# Sequence changes in a nanobody against a DUF6894 family protein

The target is a DUF6894 family protein from *Lichenihabitans* sp. Uapishka_5, and the binder is a nanobody.

Target sequence: MPFLFIHLRDSEYCARDEGAEFDTPEAALAFGVKGAVALASEEIGKGHQGTAIVVNIEQEDGTRLLTSAVAVSVSPLMAVESYDIILQ

Starting nanobody sequence: QVQLQESGGGSVQAGGSLRLSCVASGSIRRILRMDWYRQAPGKQRELVAGIHSDDATSYGDFVKGRFTISRDNAKNTVYLQMDSLKPEDTAVYYCAAYRFDPGLRLIRYWGHGTQVTVSS

Computed backbone of the complex, before any changes:
């Protein structure tokens, strides 16, 4: 089982774990993406409109094997001021 | 913060069996994977088995079908069934929880360990 590192990054933070064994680099990526989804969901729950987290799977020497990104956003569909403008 | 408590360790003769338990408490919602590790004197800590939140399992090469990891979500407990034990399985066995924390931190929380001793 390869020993792989998960590196997460967004606009504010960058963190690399201590590594763990995974069956494949793809299994590590799926695990990292699952974690990024959980983190992004919490940021949206705090009222943020969106977040994007980059997930990189690396070897110990820093070689990047796989990369992906999780982006979550909440868009307003209606604005009260737009309604007022229309009614004038 | 996660607290992990291992139990079920002890002494057995070679060929015997033990079942380890790890109870997780605290903020367990973000746990994505739980692992068993072991460390023998003078050796590095090594992965024995892992179980993901979707029940996918992984095993260290030395396990060779002798150990089985399982989970009881109702009790927040992960088990390690160890069969066909050998003297080289003697080690302290640690439960670990792999969790994502705020600030993009990927944190592994560790239990205190439980001793397993296999005599020939």
């Amino acid at each position: 089982m390869p020993f792989l590192f998960i590196h997460l990054r967004d606009s504010e933070y960058c963190a690399r774990d201590e590594g763990a064994e995974f069956d494949t680099p793809e299994a590590a990526l799926a695990f990292g993406v699952k974690g990024a989804v959980a983190l992004a969901s919490e940021e949206i729950g705090k009222g943020h409109q969106g977040t994007a987290i980059v997930v990189n799977i690396e070897q110990e020497d820093g070689t990047r094997l796989l990369t992906s990104a999780v982006a979550v956003s909440v868009s307003p569909l209606m604005a009260v001021e737009s309604y007022d403008i229309i009614l004038q | 913060q996660v607290q992990l408590q291992e139990s079920g360790g002890g002494s057995v003769q070679a060929g015997g069996s033990l079942r380890l338990s790890c109870v997780a408490s605290g903020s367990i919602r973000r746990i994505l994977r739980m692992d068993w590790y072991r460390q023998a004197p003078g050796k590095q800590r090594e992965l024995v088995a892992g179980i993901h939140s979707d029940d996918a399992t992984s095993y260290g090469d030395f396990v060779k079908g002798r150990f089985t990891i399982s989970r009881d979500n109702a009790k927040n407990t992960v088990y390690l069934q160890m069969d066909s034990l050998k003297p080289e399985d003697t080690a302290v066995y640690y439960c670990a929880a792999y969790r994502f924390d705020p600030g993009l931190r990927l944190i592994r929380y560790w239990g205190h360990g439980t001793q397993v001793t296999v005599s020939s």

All structures and binding outcomes described here are computed predictions, not laboratory measurements.

## 1. L32F

The first variant replaces L32, in the binder's CDR1, with phenylalanine. Computed binding goes up, and the edit is carried forward into the working design. In the starting design, L32 packs against F31 on a target helix. F32 keeps that contact and extends it to the target's K34, G35 and A38. The larger aromatic ring probably covers more of the helix surface. Nearby contacts shift too: the binder's S53 gains an H-bond to K34, while its D54 loses a salt bridge to the same lysine.

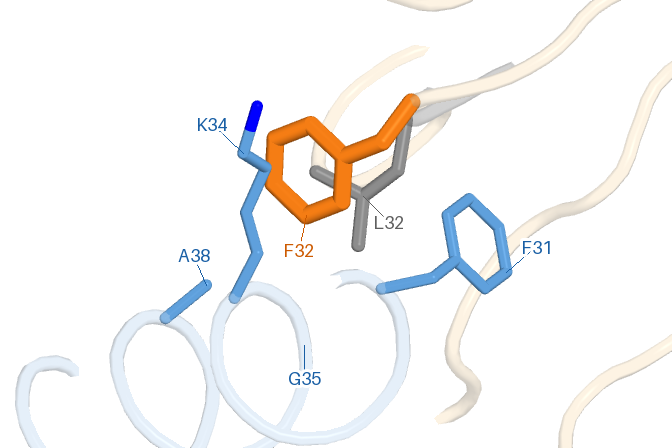
Close-up of L32F, with the old side chain in gray, the new one in orange and the target's F31, K34, G35 and A38 in blue. Here and below, any dashes link polar atoms that lie close in one sampled model; a bond that most other predictions lack is treated as absent in the text.

## 2. R30N

This variant changes R30, also in CDR1, to asparagine. Predicted binding is far weaker, so the working design keeps R30. There, the arginine packs on A38, L39 and E42 of the target helix and forms a salt bridge with E42. Asparagine is shorter and uncharged, so it cannot replace that salt bridge, which likely contributes to the loss. The variant's own pose is too uncertain to show what N30 touches.

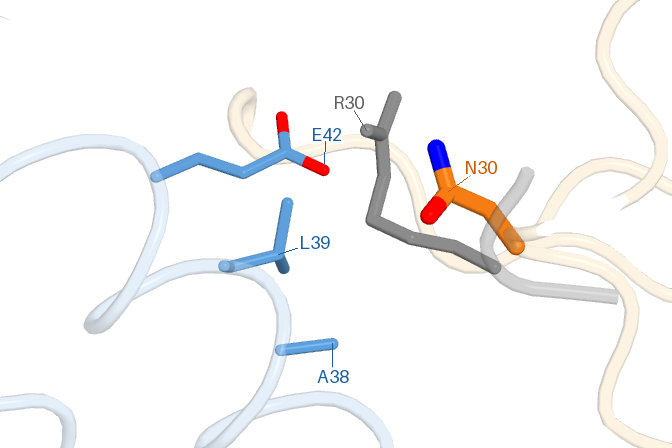
Close-up of R30N, laid onto the earlier design's pose, with the target's A38, L39 and E42.

## 3. S53D/G103T

Two edits arrive together: S53D in CDR2 and G103T in CDR3. The pair is predicted to be strongly beneficial, and both edits join the working design. Before the change, S53 makes an H-bond to the target's K34, and G103 has no steady target contact. Afterwards, D53 packs on K34 and forms a salt bridge with it, while T103 packs on Y13, in a target strand. Placing an acid beside a lysine is a plausible source of the gain, but T103 adds a contact of its own, and the trial does not separate the two.

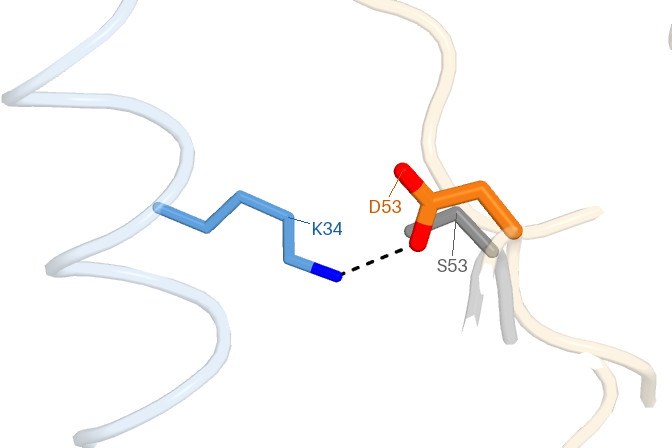
Close-up of S53D with the target's K34.

## 4. R30N/R105S/L106P

Here R30N returns, joined by two CDR3 edits, R105S and L106P. Computed binding goes down by a large margin, and none of the three is kept. In the working design, R30 holds E42 through a salt bridge, R105 packs on the target's A15, and L106 packs on its D17 and F31. All three replacements lack a confidently predicted position. Losing the charge at position 30 probably hurts, as it does when R30N is made alone, but the shares of R105S and L106P remain unknown.

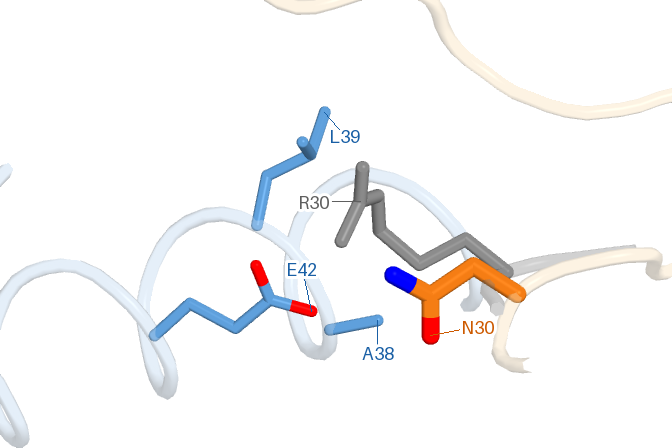
Close-up of R30N, laid onto the earlier design's pose, with the target's A38, L39 and E42.

## 5. I31L/Y59P/D101T

This variant combines I31L in CDR1, Y59P in CDR2 and D101T in CDR3. Predicted binding is stronger, and all three edits enter the working design. Position 31 has no steady target contact before or after, and position 101 only grazes the target's L39 in both versions. The clearest local change is at position 59, where tyrosine makes no steady contact but proline packs on M1, in a target loop. Elsewhere, the binder's R29 begins to pack on E42, while S58 loses its packing on M1. These modest exchanges do not settle which edit matters.

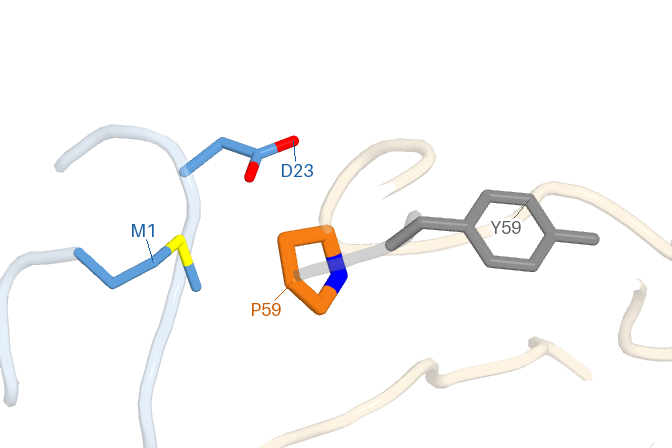
Close-up of Y59P, with the old binder laid onto the new pose, and the target's M1 and D23.

## 6. L104S

A single edit turns L104, in CDR3, into serine. It is predicted to be highly deleterious, and the working design retains leucine. L104 is among the most connected residues in the interface, packing on the target's L8, R9, D10, Y13, L39 and I53. Serine is small and polar, so it probably cannot fill the space or replace the apolar contact. No reliable placement is predicted for S104.

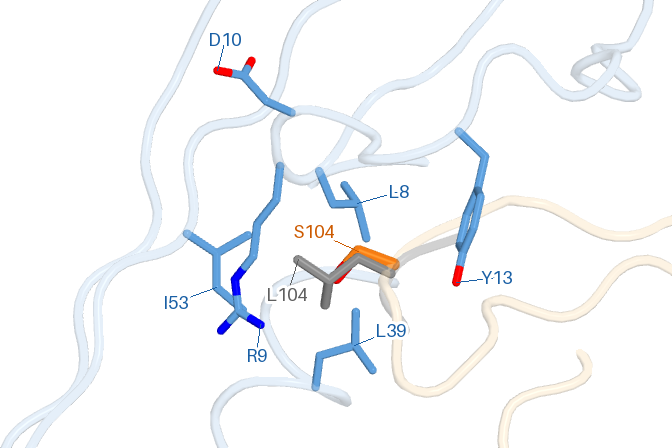
Close-up of L104S with the target's L8, R9, D10, Y13, L39 and I53.

## 7. P59A/L104V

The next variant pairs P59A in CDR2 with L104V in CDR3. Predicted binding is much weaker, and both edits are dropped. In the working design, P59 packs on the target's M1, while L104 spans six target residues. Valine is still apolar but smaller than leucine, so it may fill that site less well. The poses of both new side chains are uncertain, and the trial cannot divide the loss between them.

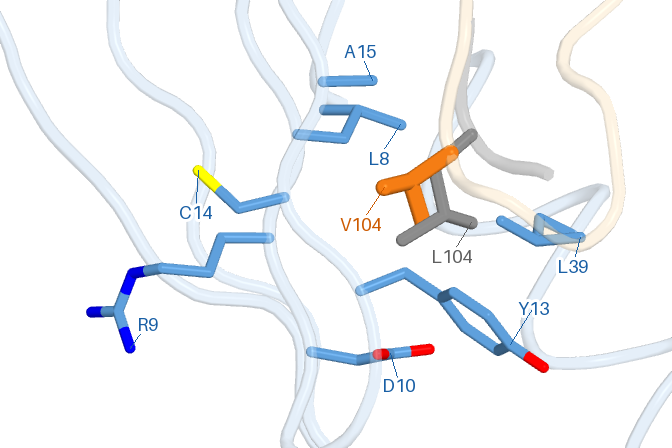
Close-up of L104V with target residues including L8, R9, D10, Y13 and L39.

## 8. R29K/R30L

Two neighbouring CDR1 arginines change here, R29 to lysine and R30 to leucine. Computed binding falls sharply, leaving both arginines in the working design. Each of them packs on the target's E42 and forms a salt bridge with it. K29 keeps its salt bridge but loses the packing. L30 keeps only its contact with A38, giving up L39 and E42. The missing charge at position 30 is a likely contributor, although the lysine edit may add to the loss.

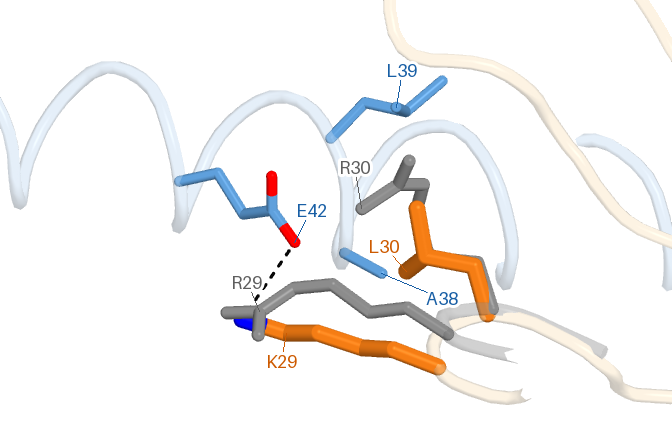
Close-up of R29K and R30L with the target's A38, L39 and E42.

## 9. S58I

This variant places isoleucine at S58, in CDR2. The edit is predicted to be neutral, and the working design continues with serine. S58 makes only marginal contact with the target's D23, whereas I58 packs on M1. The binder's framework residue Y37 also gains packing and an H-bond to the target's E21. These additions bring no predicted benefit, and the contacts alone do not explain why.

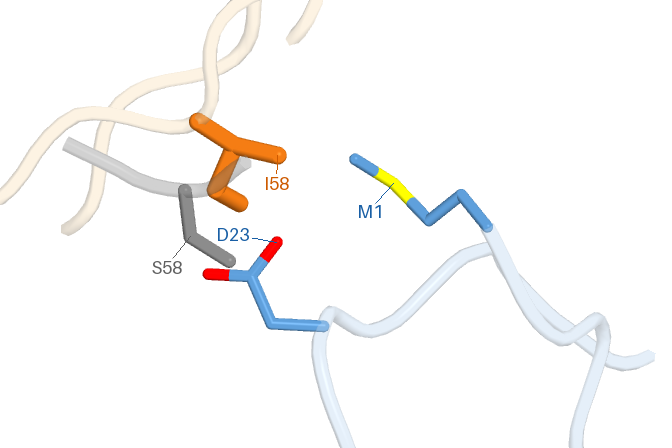
Close-up of S58I with the target's M1 and D23.

## 10. L104I

Position 104 changes alone once more, this time to isoleucine. Predicted binding is far weaker, so L104 stays. Isoleucine is as apolar as leucine and has the same number of atoms, yet it packs only on the target's L8, D10 and L39. Contacts with R9, Y13 and I53 disappear. The different branching of the side chain probably fits this site less well, which suggests that greasiness alone is not enough here.

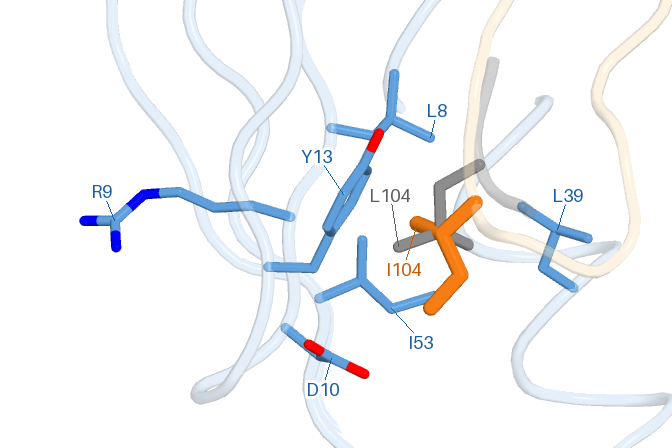
Close-up of L104I with the target's L8, R9, D10, Y13, L39 and I53.

## 11. P102L/L106Y

Both edits in this variant lie in CDR3: P102L and L106Y. Together they are predicted to be strongly deleterious, and neither is adopted. P102 lightly touches the target's Y13 and L39, while L106 packs on D17 and F31. Tyrosine is bulkier than leucine and carries a polar hydroxyl, so it may suit the L106 site poorly. Neither replacement has a dependable pose, and their effects cannot be separated.

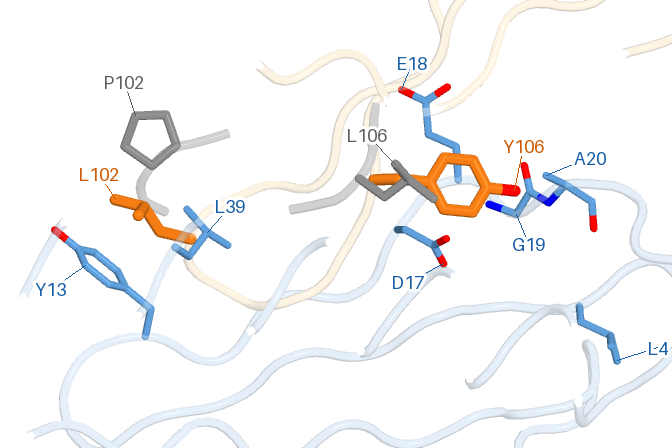
Close-up of P102L and L106Y, laid onto the earlier design's pose, with target residues including Y13, D17 and L39.

## 12. R33E

Here R33, in CDR1, becomes glutamate, reversing its charge. Computed binding goes down, and the working design keeps arginine. The R33 side chain makes an H-bond to the backbone of the target's E21 and packs on F31. E33 still packs on F31 and gains a salt bridge with K34, but the H-bond to E21 is gone. An acid near acidic E21 is probably less welcome than a base, and the new salt bridge does not make up for the change.

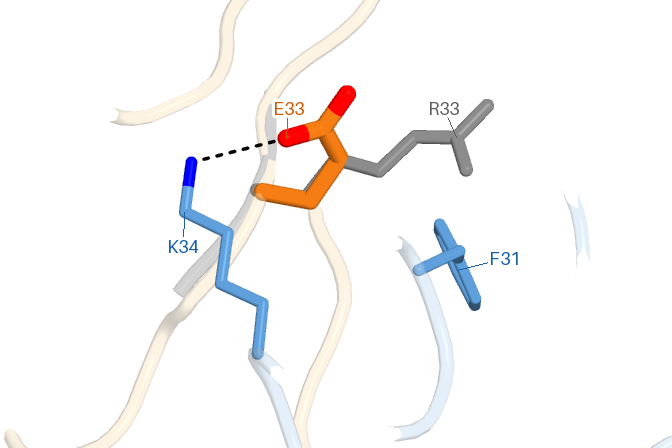
Close-up of R33E, with the old binder laid onto the new pose, and the target's F31 and K34.

## 13. R33M/T101M

Methionine replaces both R33 in CDR1 and T101 in CDR3. Predicted binding drops by a large margin, and the working design is unchanged. Methionine has no charge and cannot supply the side-chain H-bond that R33 makes to the backbone of E21, a likely part of the loss. T101 has only a slight contact with the target's L39 to begin with. Neither methionine is placed confidently, so the role of T101M stays open.

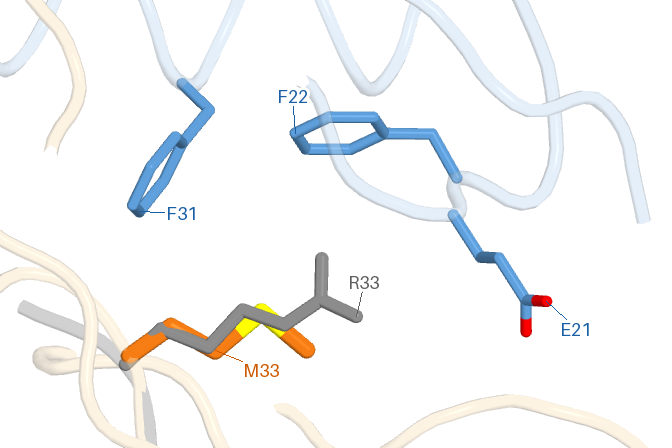
Close-up of R33M, laid onto the earlier design's pose, with the target's E21, F22 and F31.

## 14. F32L/T101V/L104M

This variant returns F32 to leucine and adds T101V and L104M. The combination is predicted to be highly deleterious, and none of it is carried forward. L32 keeps F31 and K34 but loses A38, while V101 still only brushes L39. M104 retains L8, D10, Y13 and I53 but loses R9 and L39. New salt bridges, from the binder's D54 to K34 and from its R108 to E18, do not rescue the result. Poorer apolar packing at positions 32 and 104 may be responsible, in unknown proportion.

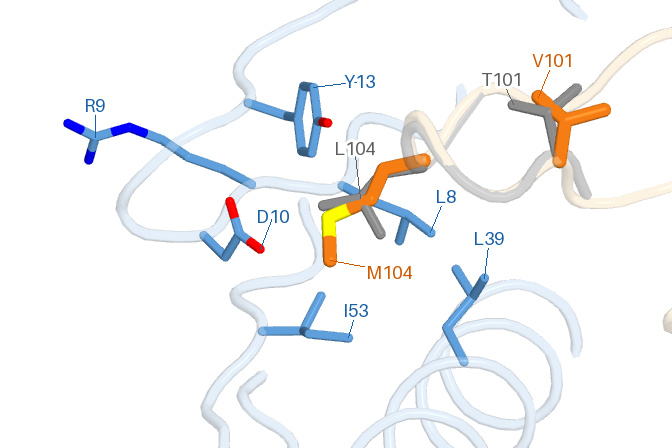
Close-up of T101V and L104M with the target's L8, R9, D10, Y13, L39 and I53.

## 15. R33N/F100Y

R33N in CDR1 is joined by F100Y in CDR3. Computed binding is much weaker, and both original residues remain. F100 packs on the target's L8, F31 and G35, a largely apolar surface. Tyrosine keeps the ring but adds a hydroxyl, which may be poorly accommodated there. Asparagine also removes the charge of R33. With both new side chains uncertain in the model, blame cannot be assigned to either.

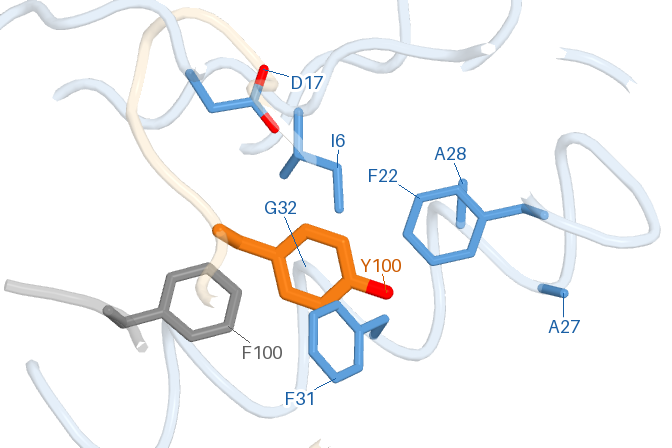
Close-up of F100Y, laid onto the earlier design's pose, with target residues including F31 and G32.

## 16. R33P/Y98G/L104V

The last variant combines R33P in CDR1 with Y98G and L104V in CDR3. Predicted binding is far weaker, and the working design stands. The edits replace the arginine that reaches E21 and F31, the tyrosine that packs on A20, and the leucine that spans L8 to I53. Proline and glycine lack the side-chain groups of the residues they replace, so lost contact is a reasonable explanation. No new contact can be read with confidence, and the three effects remain entangled.

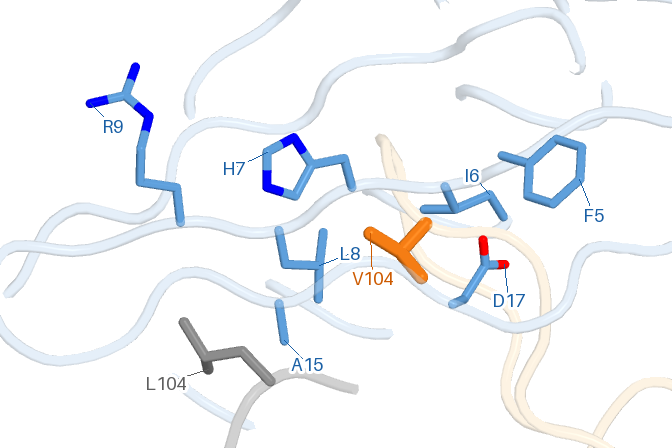
Close-up of L104V, laid onto the earlier design's pose, with target residues including L8, R9, A15 and D17.

## The final design

The best design overall is the one reached with I31L/Y59P/D101T. It also carries L32F and S53D/G103T, and its predicted binding is far stronger than that of the starting nanobody. Confidence in its modelled interface is moderate.

Final nanobody sequence: QVQLQESGGGSVQAGGSLRLSCVASGSIRRLFRMDWYRQAPGKQRELVAGIHDDDATSPGDFVKGRFTISRDNAKNTVYLQMDSLKPEDTAVYYCAAYRFTPTLRLIRYWGHGTQVTVSS

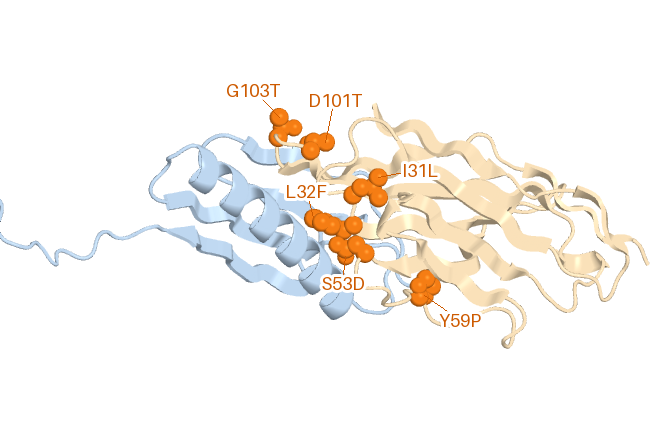
The whole final complex, with the target in pale blue, the binder in pale orange and the side chains that differ from the start as orange spheres.

## What this target wants from a binder

The predictions favor an apolar CDR3 centred on L104, which reaches the target's L8, Y13, L39 and I53. Serine and isoleucine each fail there alone, and valine and methionine appear only in losing combinations, so leucine is the safest choice. F100 and L106 add apolar contact around F31, but their replacements were tested only alongside other edits.

In CDR1, an aromatic residue at position 32 suits the helix surface around F31 and A38. Position 30 calls for arginine, which pairs with E42; asparagine alone is strongly unfavorable. Arginine is also favored at position 33, near E21. Glutamate is worse there by itself, while the evidence against methionine, asparagine and proline is shared with other edits.

In CDR2, an acid at position 53 is a sensible partner for K34, though its benefit was seen together with G103T. Proline at position 59 can pack on M1, but its separate value is unknown. The predictions advise against removing the positive charge at position 30 or trimming or reshaping L104. They also caution that an added contact, as with S58I or R33E, does not guarantee stronger predicted binding.